# Tuning a minibinder against a zinc ribbon protein

The target is a zinc ribbon domain-containing protein from Burkholderiales, or possibly one domain of it: MNHSAEPDDMPGLSVFEKSCAYCGARFRVLASHLPRQDVPEAYACPECGKHYELESAVEPEVRLLKPRSDGKQDRYQETMF

The starting minibinder has 72 residues: PSERDIEELIRLYRFLQRQYRRMKRQAEEQFSPEEAEEIARMLRTLMIKVLIREYERILRRAAEEEEEEEQQ

The two are predicted to dock like this:
Amino acid sequence: MNHSAEPDDMPGLSVFEKSCAYCGARFRVLASHLPRQDVPEAYACPECGKHYELESAVEPEVRLLKPRSDGKQDRYQETMF
Amino acid sequence: PSERDIEELIRLYRFLQRQYRRMKRQAEEQFSPEEAEEIARMLRTLMIKVLIREYERILRRAAEEEEEEEQQ
């Protein structure tokens, strides 16, 4: 059902799942929204540490659901070269 | 903090509590009791952080208004 013909101007909470693009771990993210007050907030894959961002009122909460599927133990390196 | 500021904070709390109850119910329908409980705990943590952030913003604004009134 949703479409959202008008901007979402109400405070809110949301829950979604994400698969890490580096290691394949699956984790849950809980985020918040405050109209006109959201800023880019960072969160990280709980297995490898790859960072992601979203617009939210506070730092999102993250919980691992399935371990990484790439068979490795390394951490994501943000800067190479 | 003004009475209006506190009333707005209470309204935010009530709205977020309603969202929380709806999402908790949805989690209980889709997940095991343990997973649903964990989601509920994470949601409560998130709500507390939001309310604290808003209370701090209210305090900062009140301090700024007090300074402006003293200059008059």

The site spans several target strands and their neighbouring loops. The strands present hydrophobic L13, V15 and L30 alongside charged R28, E61 and R63, while the loops add M10, P11, L34, Q37 and V58. Two binder helices lie against this surface.

Every structure and binding effect described here is computed rather than measured. Each round makes one or two swaps in the parent, the best binder so far.

## 1. R57W

True or false: R57W changes predicted binding very little?

False; predicted binding deteriorates. R57, on helix 2, only grazes target Q37, and tryptophan finds no lasting contact. Binder R53 gains packing against target A57, so the contacts do not readily explain the decline. The starting design remains the parent.

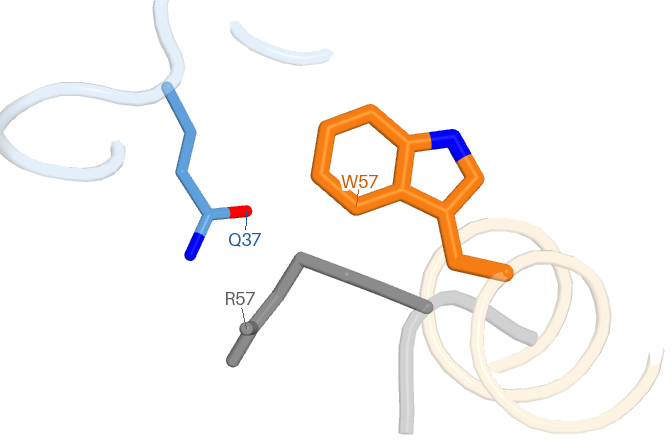
R57W beside target Q37, with the old side chain in gray, the new one in orange and target residues in blue. Dashes in these pictures mark polar contacts in a single prediction; the discussion ignores those that don't recur across predictions.

## 2. M23L and Q26E

Do M23L and Q26E reduce the binder's predicted affinity?

No, they raise it, and this variant becomes the parent. On helix 1, M23 rests against target L13, S14 and V15, whereas leucine touches only L13. Binder Q19 now reaches that residue too, and position 26 has no steady partner before or after. The helix may settle better around target L13, but neither swap can be credited alone.

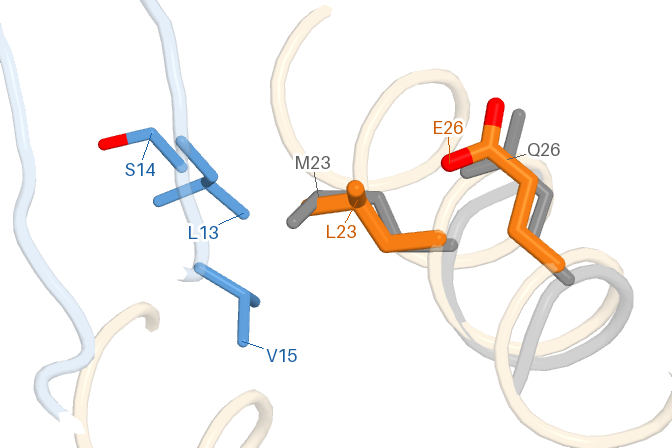
M23L and Q26E with target L13, S14 and V15.

## 3. F15H and R53F

Is F15H with R53F an upgrade over the parent?

No, it is a large predicted downgrade, with no reliable placement on the target. In the parent, F15 covers target M10 and P11, while R53 hydrogen-bonds to target Q37 and the backbone of Q37 and A57. Histidine is more polar than phenylalanine, and a phenyl ring cannot replace arginine's hydrogen bonds, so either swap could be responsible.

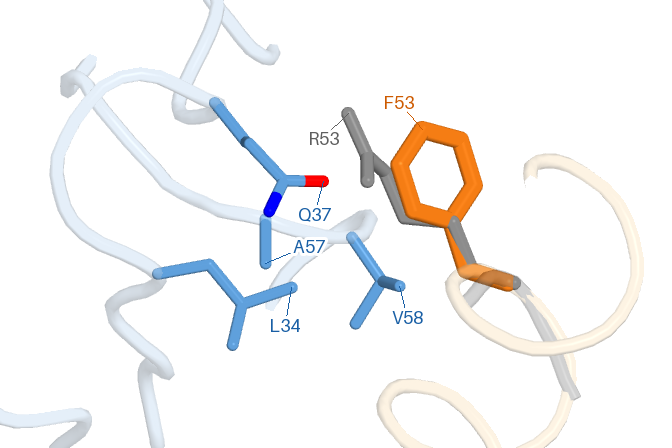
R53F overlaid on the parent's pose, with target L34, Q37, A57 and V58.

## 4. R57L

Would you keep the R57L variant or drop it?

Drop it; predicted binding suffers badly, and the binder's position becomes uncertain. In the current parent, R57 hydrogen-bonds to target Q37, which a leucine side chain cannot do. Together with R57W, this suggests that the position prefers a polar or charged residue.

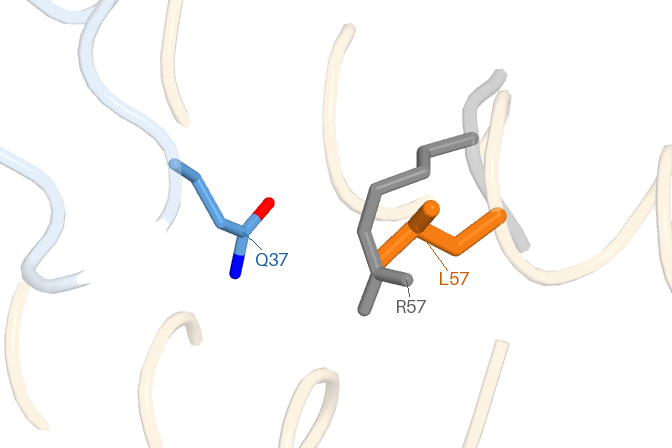
R57L overlaid on the parent's pose, beside target Q37.

## 5. L16R and E54V

Does binding get worse or better with L16R and E54V?

Much worse, according to the prediction. Binder L16 packs against target L13; arginine instead lies against G12 and hydrogen-bonds to the backbone of G12 and H33. Nearby, binder L12 loses target P11, and F15 loses both M10 and P11. Position 54 makes only glancing contact either way. Disturbed packing along helix 1 is a plausible cause, though the valine may contribute.

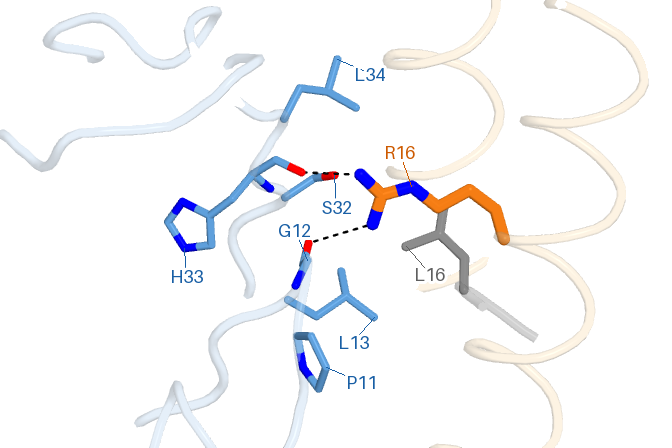
L16R among target P11, G12, L13, S32, H33 and L34.

## 6. E35D and T45H

True or false: E35D with T45H changes modelled binding very little?

True, and the parent stays. On helix 2, the shorter aspartate gives up a faint contact with target R28, while histidine turns a faint contact with target E61 into a hydrogen bond. The effects may cancel, or both may be small.

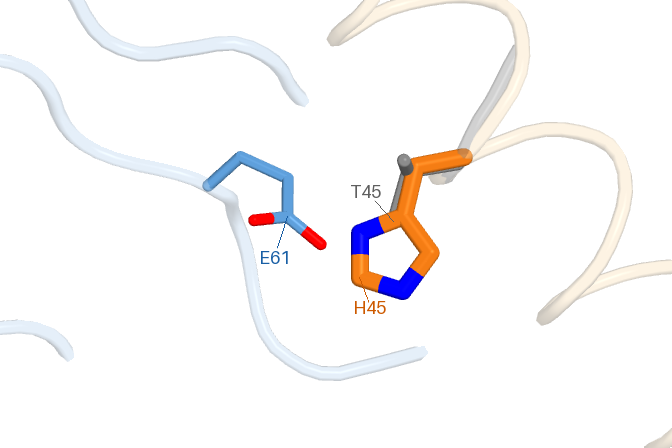
T45H beside target E61.

## 7. L16Q and L43I

Do L16Q and L43I reduce the expected affinity?

Yes, sharply. Glutamine loses the hold of binder L16 on target L13. At position 43, isoleucine keeps target L13 but loses L30. The binder shifts, its L12 leaving target P11 and L34 and its F15 leaving M10. New contacts, including a salt bridge from binder K49 to target E59, apparently cannot make up for the lost hydrophobic packing.

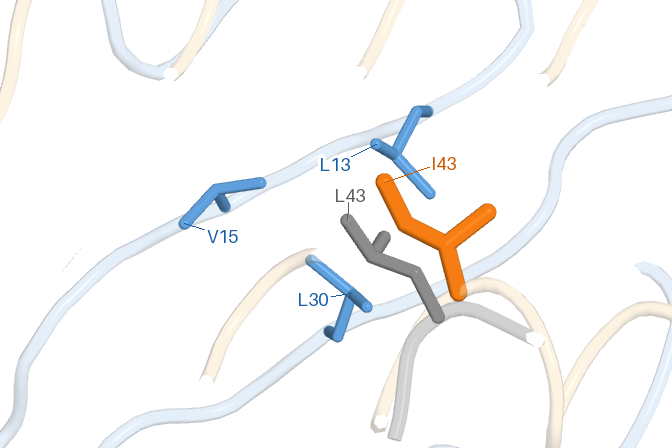
L43I with target L13, V15 and L30.

## 8. K49M

Is K49M an upgrade over the parent?

No, it is a steep computed downgrade, and no trustworthy complex emerges. The parent's K49, on helix 2, lies against target V58, hydrogen-bonds to the backbone of E59 and forms a salt bridge with E61. Methionine has similar reach but lacks the charged amino group, which is probably what matters.

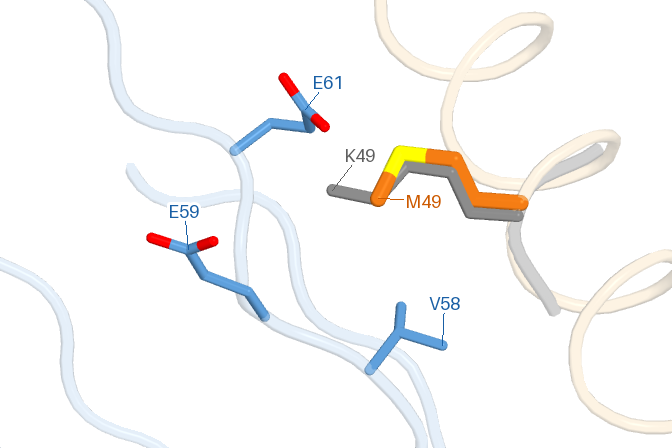
K49M overlaid on the parent's pose, with target V58, E59 and E61.

## 9. K49L

Would you keep K49L or drop it?

Drop it; modelled binding falls heavily, again without a dependable pose. Leucine could in principle pack against target V58, but it offers no polar partner for the E59 backbone or E61. Hydrophobic bulk alone seems insufficient here.

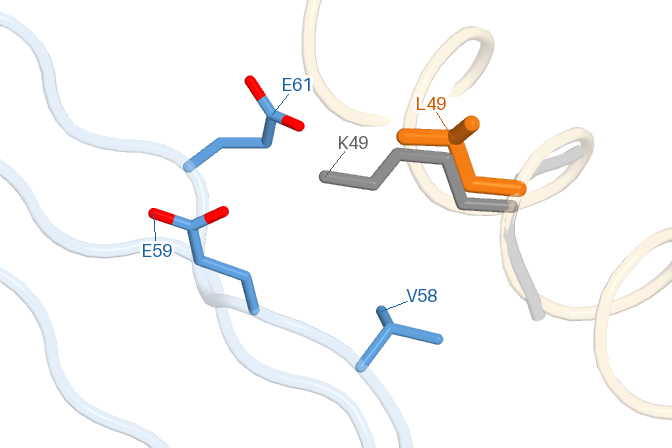
K49L overlaid on the parent's pose, with target V58, E59 and E61.

## 10. R53P

Can you tell whether binding gets worse or better with R53P?

Far worse, the prediction says, and the binder cannot be placed with confidence. Proline cannot supply the hydrogen bonds that R53 makes to target Q37 and A57, and is unlikely to match its packing against V58. It may also kink helix 2, so lost contacts and lost shape are both candidates.

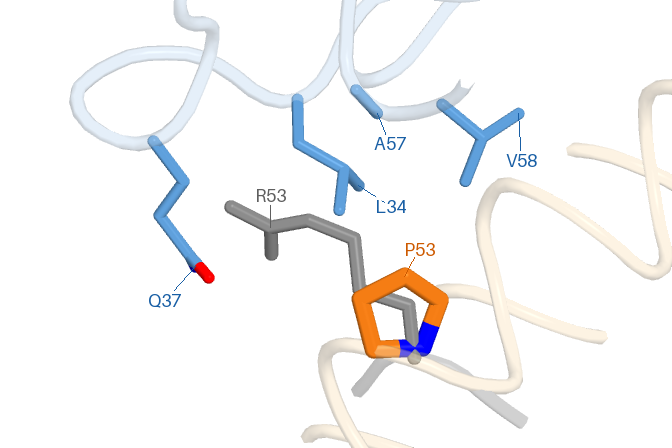
R53P overlaid on the parent's pose, with target L34, Q37, A57 and V58.

## 11. E38D and K49I

True or false: E38D with K49I leaves binding nearly unchanged?

False; computed binding deteriorates greatly, leaving the pose in doubt. The parent's E38 and K49 form salt bridges with target R63 and E61, respectively. Aspartate keeps its charge with less reach, while isoleucine has no charge. The earlier swaps at 49 suggest that losing lysine is enough, so the effect of E38D remains unknown.

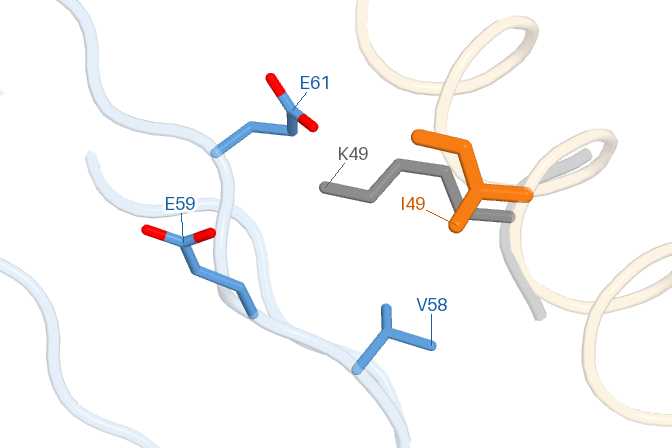
K49I overlaid on the parent's pose, with target V58, E59 and E61.

## 12. L46I and V50A

Do L46I and V50A reduce the predicted affinity?

Yes, they reduce it. Binder L46 nestles among target L13, L30, A31, S32 and E61; isoleucine trades L13 for V58. Alanine at 50 keeps target L34 but loses V58. Binder R53 also leaves V58, and R57 loses its hydrogen bond to target Q37. Despite some new contacts from helix 1, the pair seems to loosen the fit of helix 2.

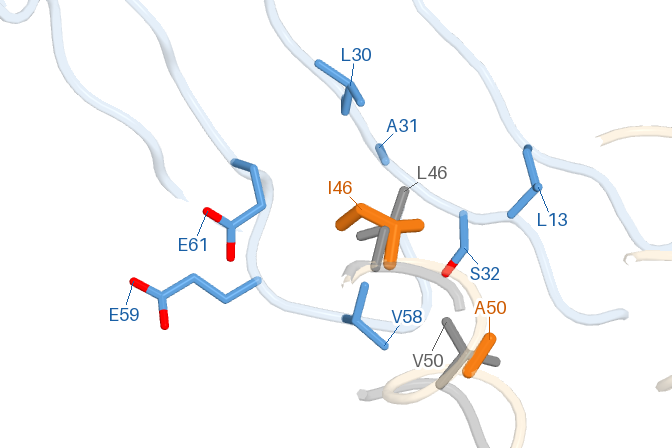
L46I and V50A with target L13, L30, A31, S32, V58, E59 and E61.

## 13. F15M

Is F15M an upgrade over the parent?

Yes, it is a predicted upgrade, and it joins M23L and Q26E in the new parent. Methionine sits against target M10 and P11, just as phenylalanine does. The unchanged partners do not explain the gain, though a flexible hydrophobic chain may follow this loop more closely than a rigid ring.

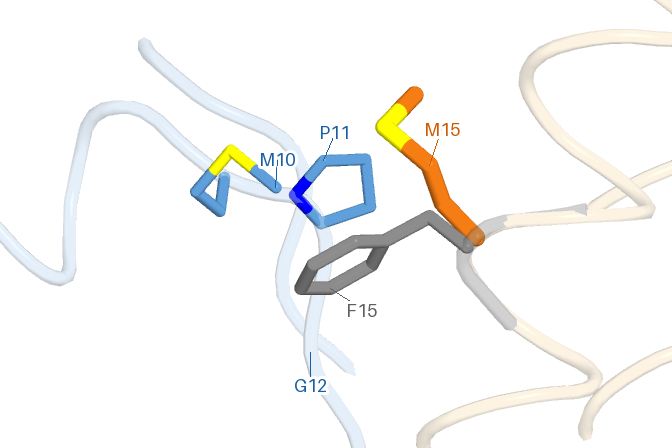
F15M with target M10, P11 and G12.

## 14. L46S

Would you keep the L46S variant or drop it?

Drop it; expected binding suffers severely. Serine hydrogen-bonds to target S32 but gives up leucine's broad packing across the strands. Binder L16 and Q19 also lose target L13, and L23 loses the contact it has with target V15 in this parent. Added packing by binder M42 and T45 does not appear to compensate.

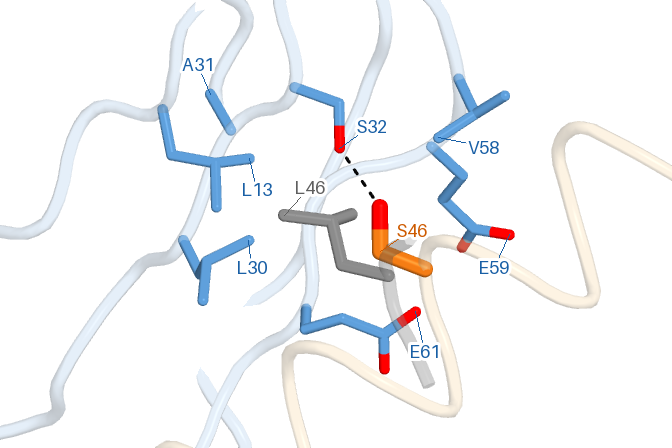
L46S among target L13, L30, A31, S32, V58, E59 and E61.

## 15. M47V and E54Y

Does binding get worse or better with M47V and E54Y?

It is predicted to be much worse, with no convincing docked arrangement. The parent's M47 reaches target L13, while E54 only brushes L34 and Q37. Valine is shorter and less suited to a helix, and tyrosine replaces a charge with a bulky ring. Either could be at fault.

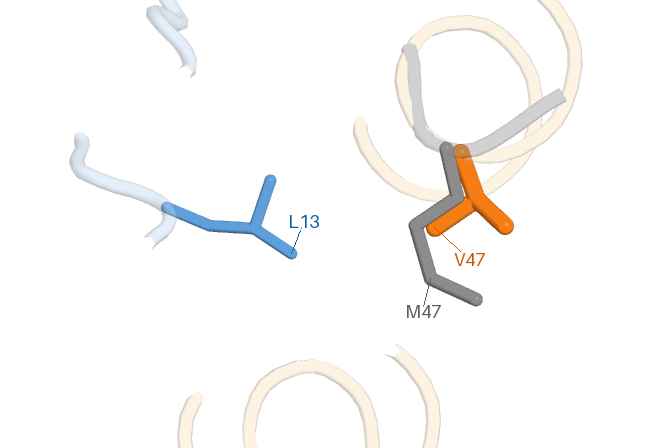
M47V overlaid on the parent's pose, beside target L13.

## 16. L46G

True or false: L46G makes little difference to binding?

False; modelled binding deteriorates. Glycine only skims target L13, L30 and S32. Binder Q19 and M47 lose target L13, although L16 picks up P11 and G12. As with serine, the missing leucine bulk is the likely cause, but the contacts do not clearly explain why glycine costs less.

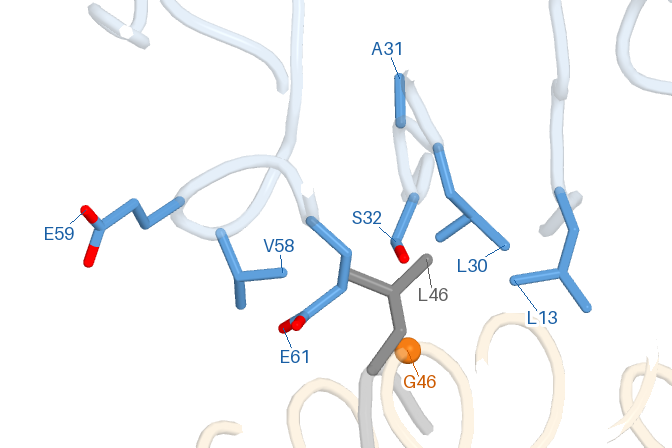
L46G among target L13, L30, A31, S32, V58, E59 and E61.

## What this target wants from a binder

The best design carries M23L, Q26E and F15M. It has a confidently modelled interface and is predicted to bind far better than the start.

Its sequence is: PSERDIEELIRLYRMLQRQYRRLKREAEEQFSPEEAEEIARMLRTLMIKVLIREYERILRRAAEEEEEEEQQ

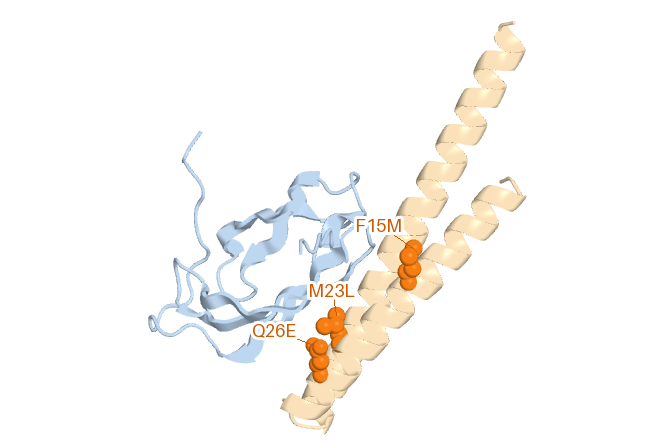
The final complex, with the target in pale blue, the binder in pale orange and the side chains changed by F15M, M23L and Q26E as orange spheres.

The predictions favor a hydrophobic centre. Binder L16, L23, L43, L46 and M47, joined by Q19, gather around target L13, while M42, L43 and L46 cover L30. At the loops, binder L12 meets target P11 and L34, and V50 meets L34 and V58. Against target M10 and P11, methionine is preferred to phenylalanine at position 15.

Around that centre, they favor long polar side chains: lysine at 49 for target E61, and arginine at 53 for target Q37 and the nearby backbone. Binder E38 pairs with target R63, though it is never tested alone. Arginine at 57 fares better than either hydrophobic replacement, despite having no steady contact in the final complex.

The predictions argue against shrinking L46, making position 49 or 57 hydrophobic, or placing proline at 53. They also caution against polar residues at 16 and hydrophobic or aromatic ones at 54, though that evidence comes only from paired swaps.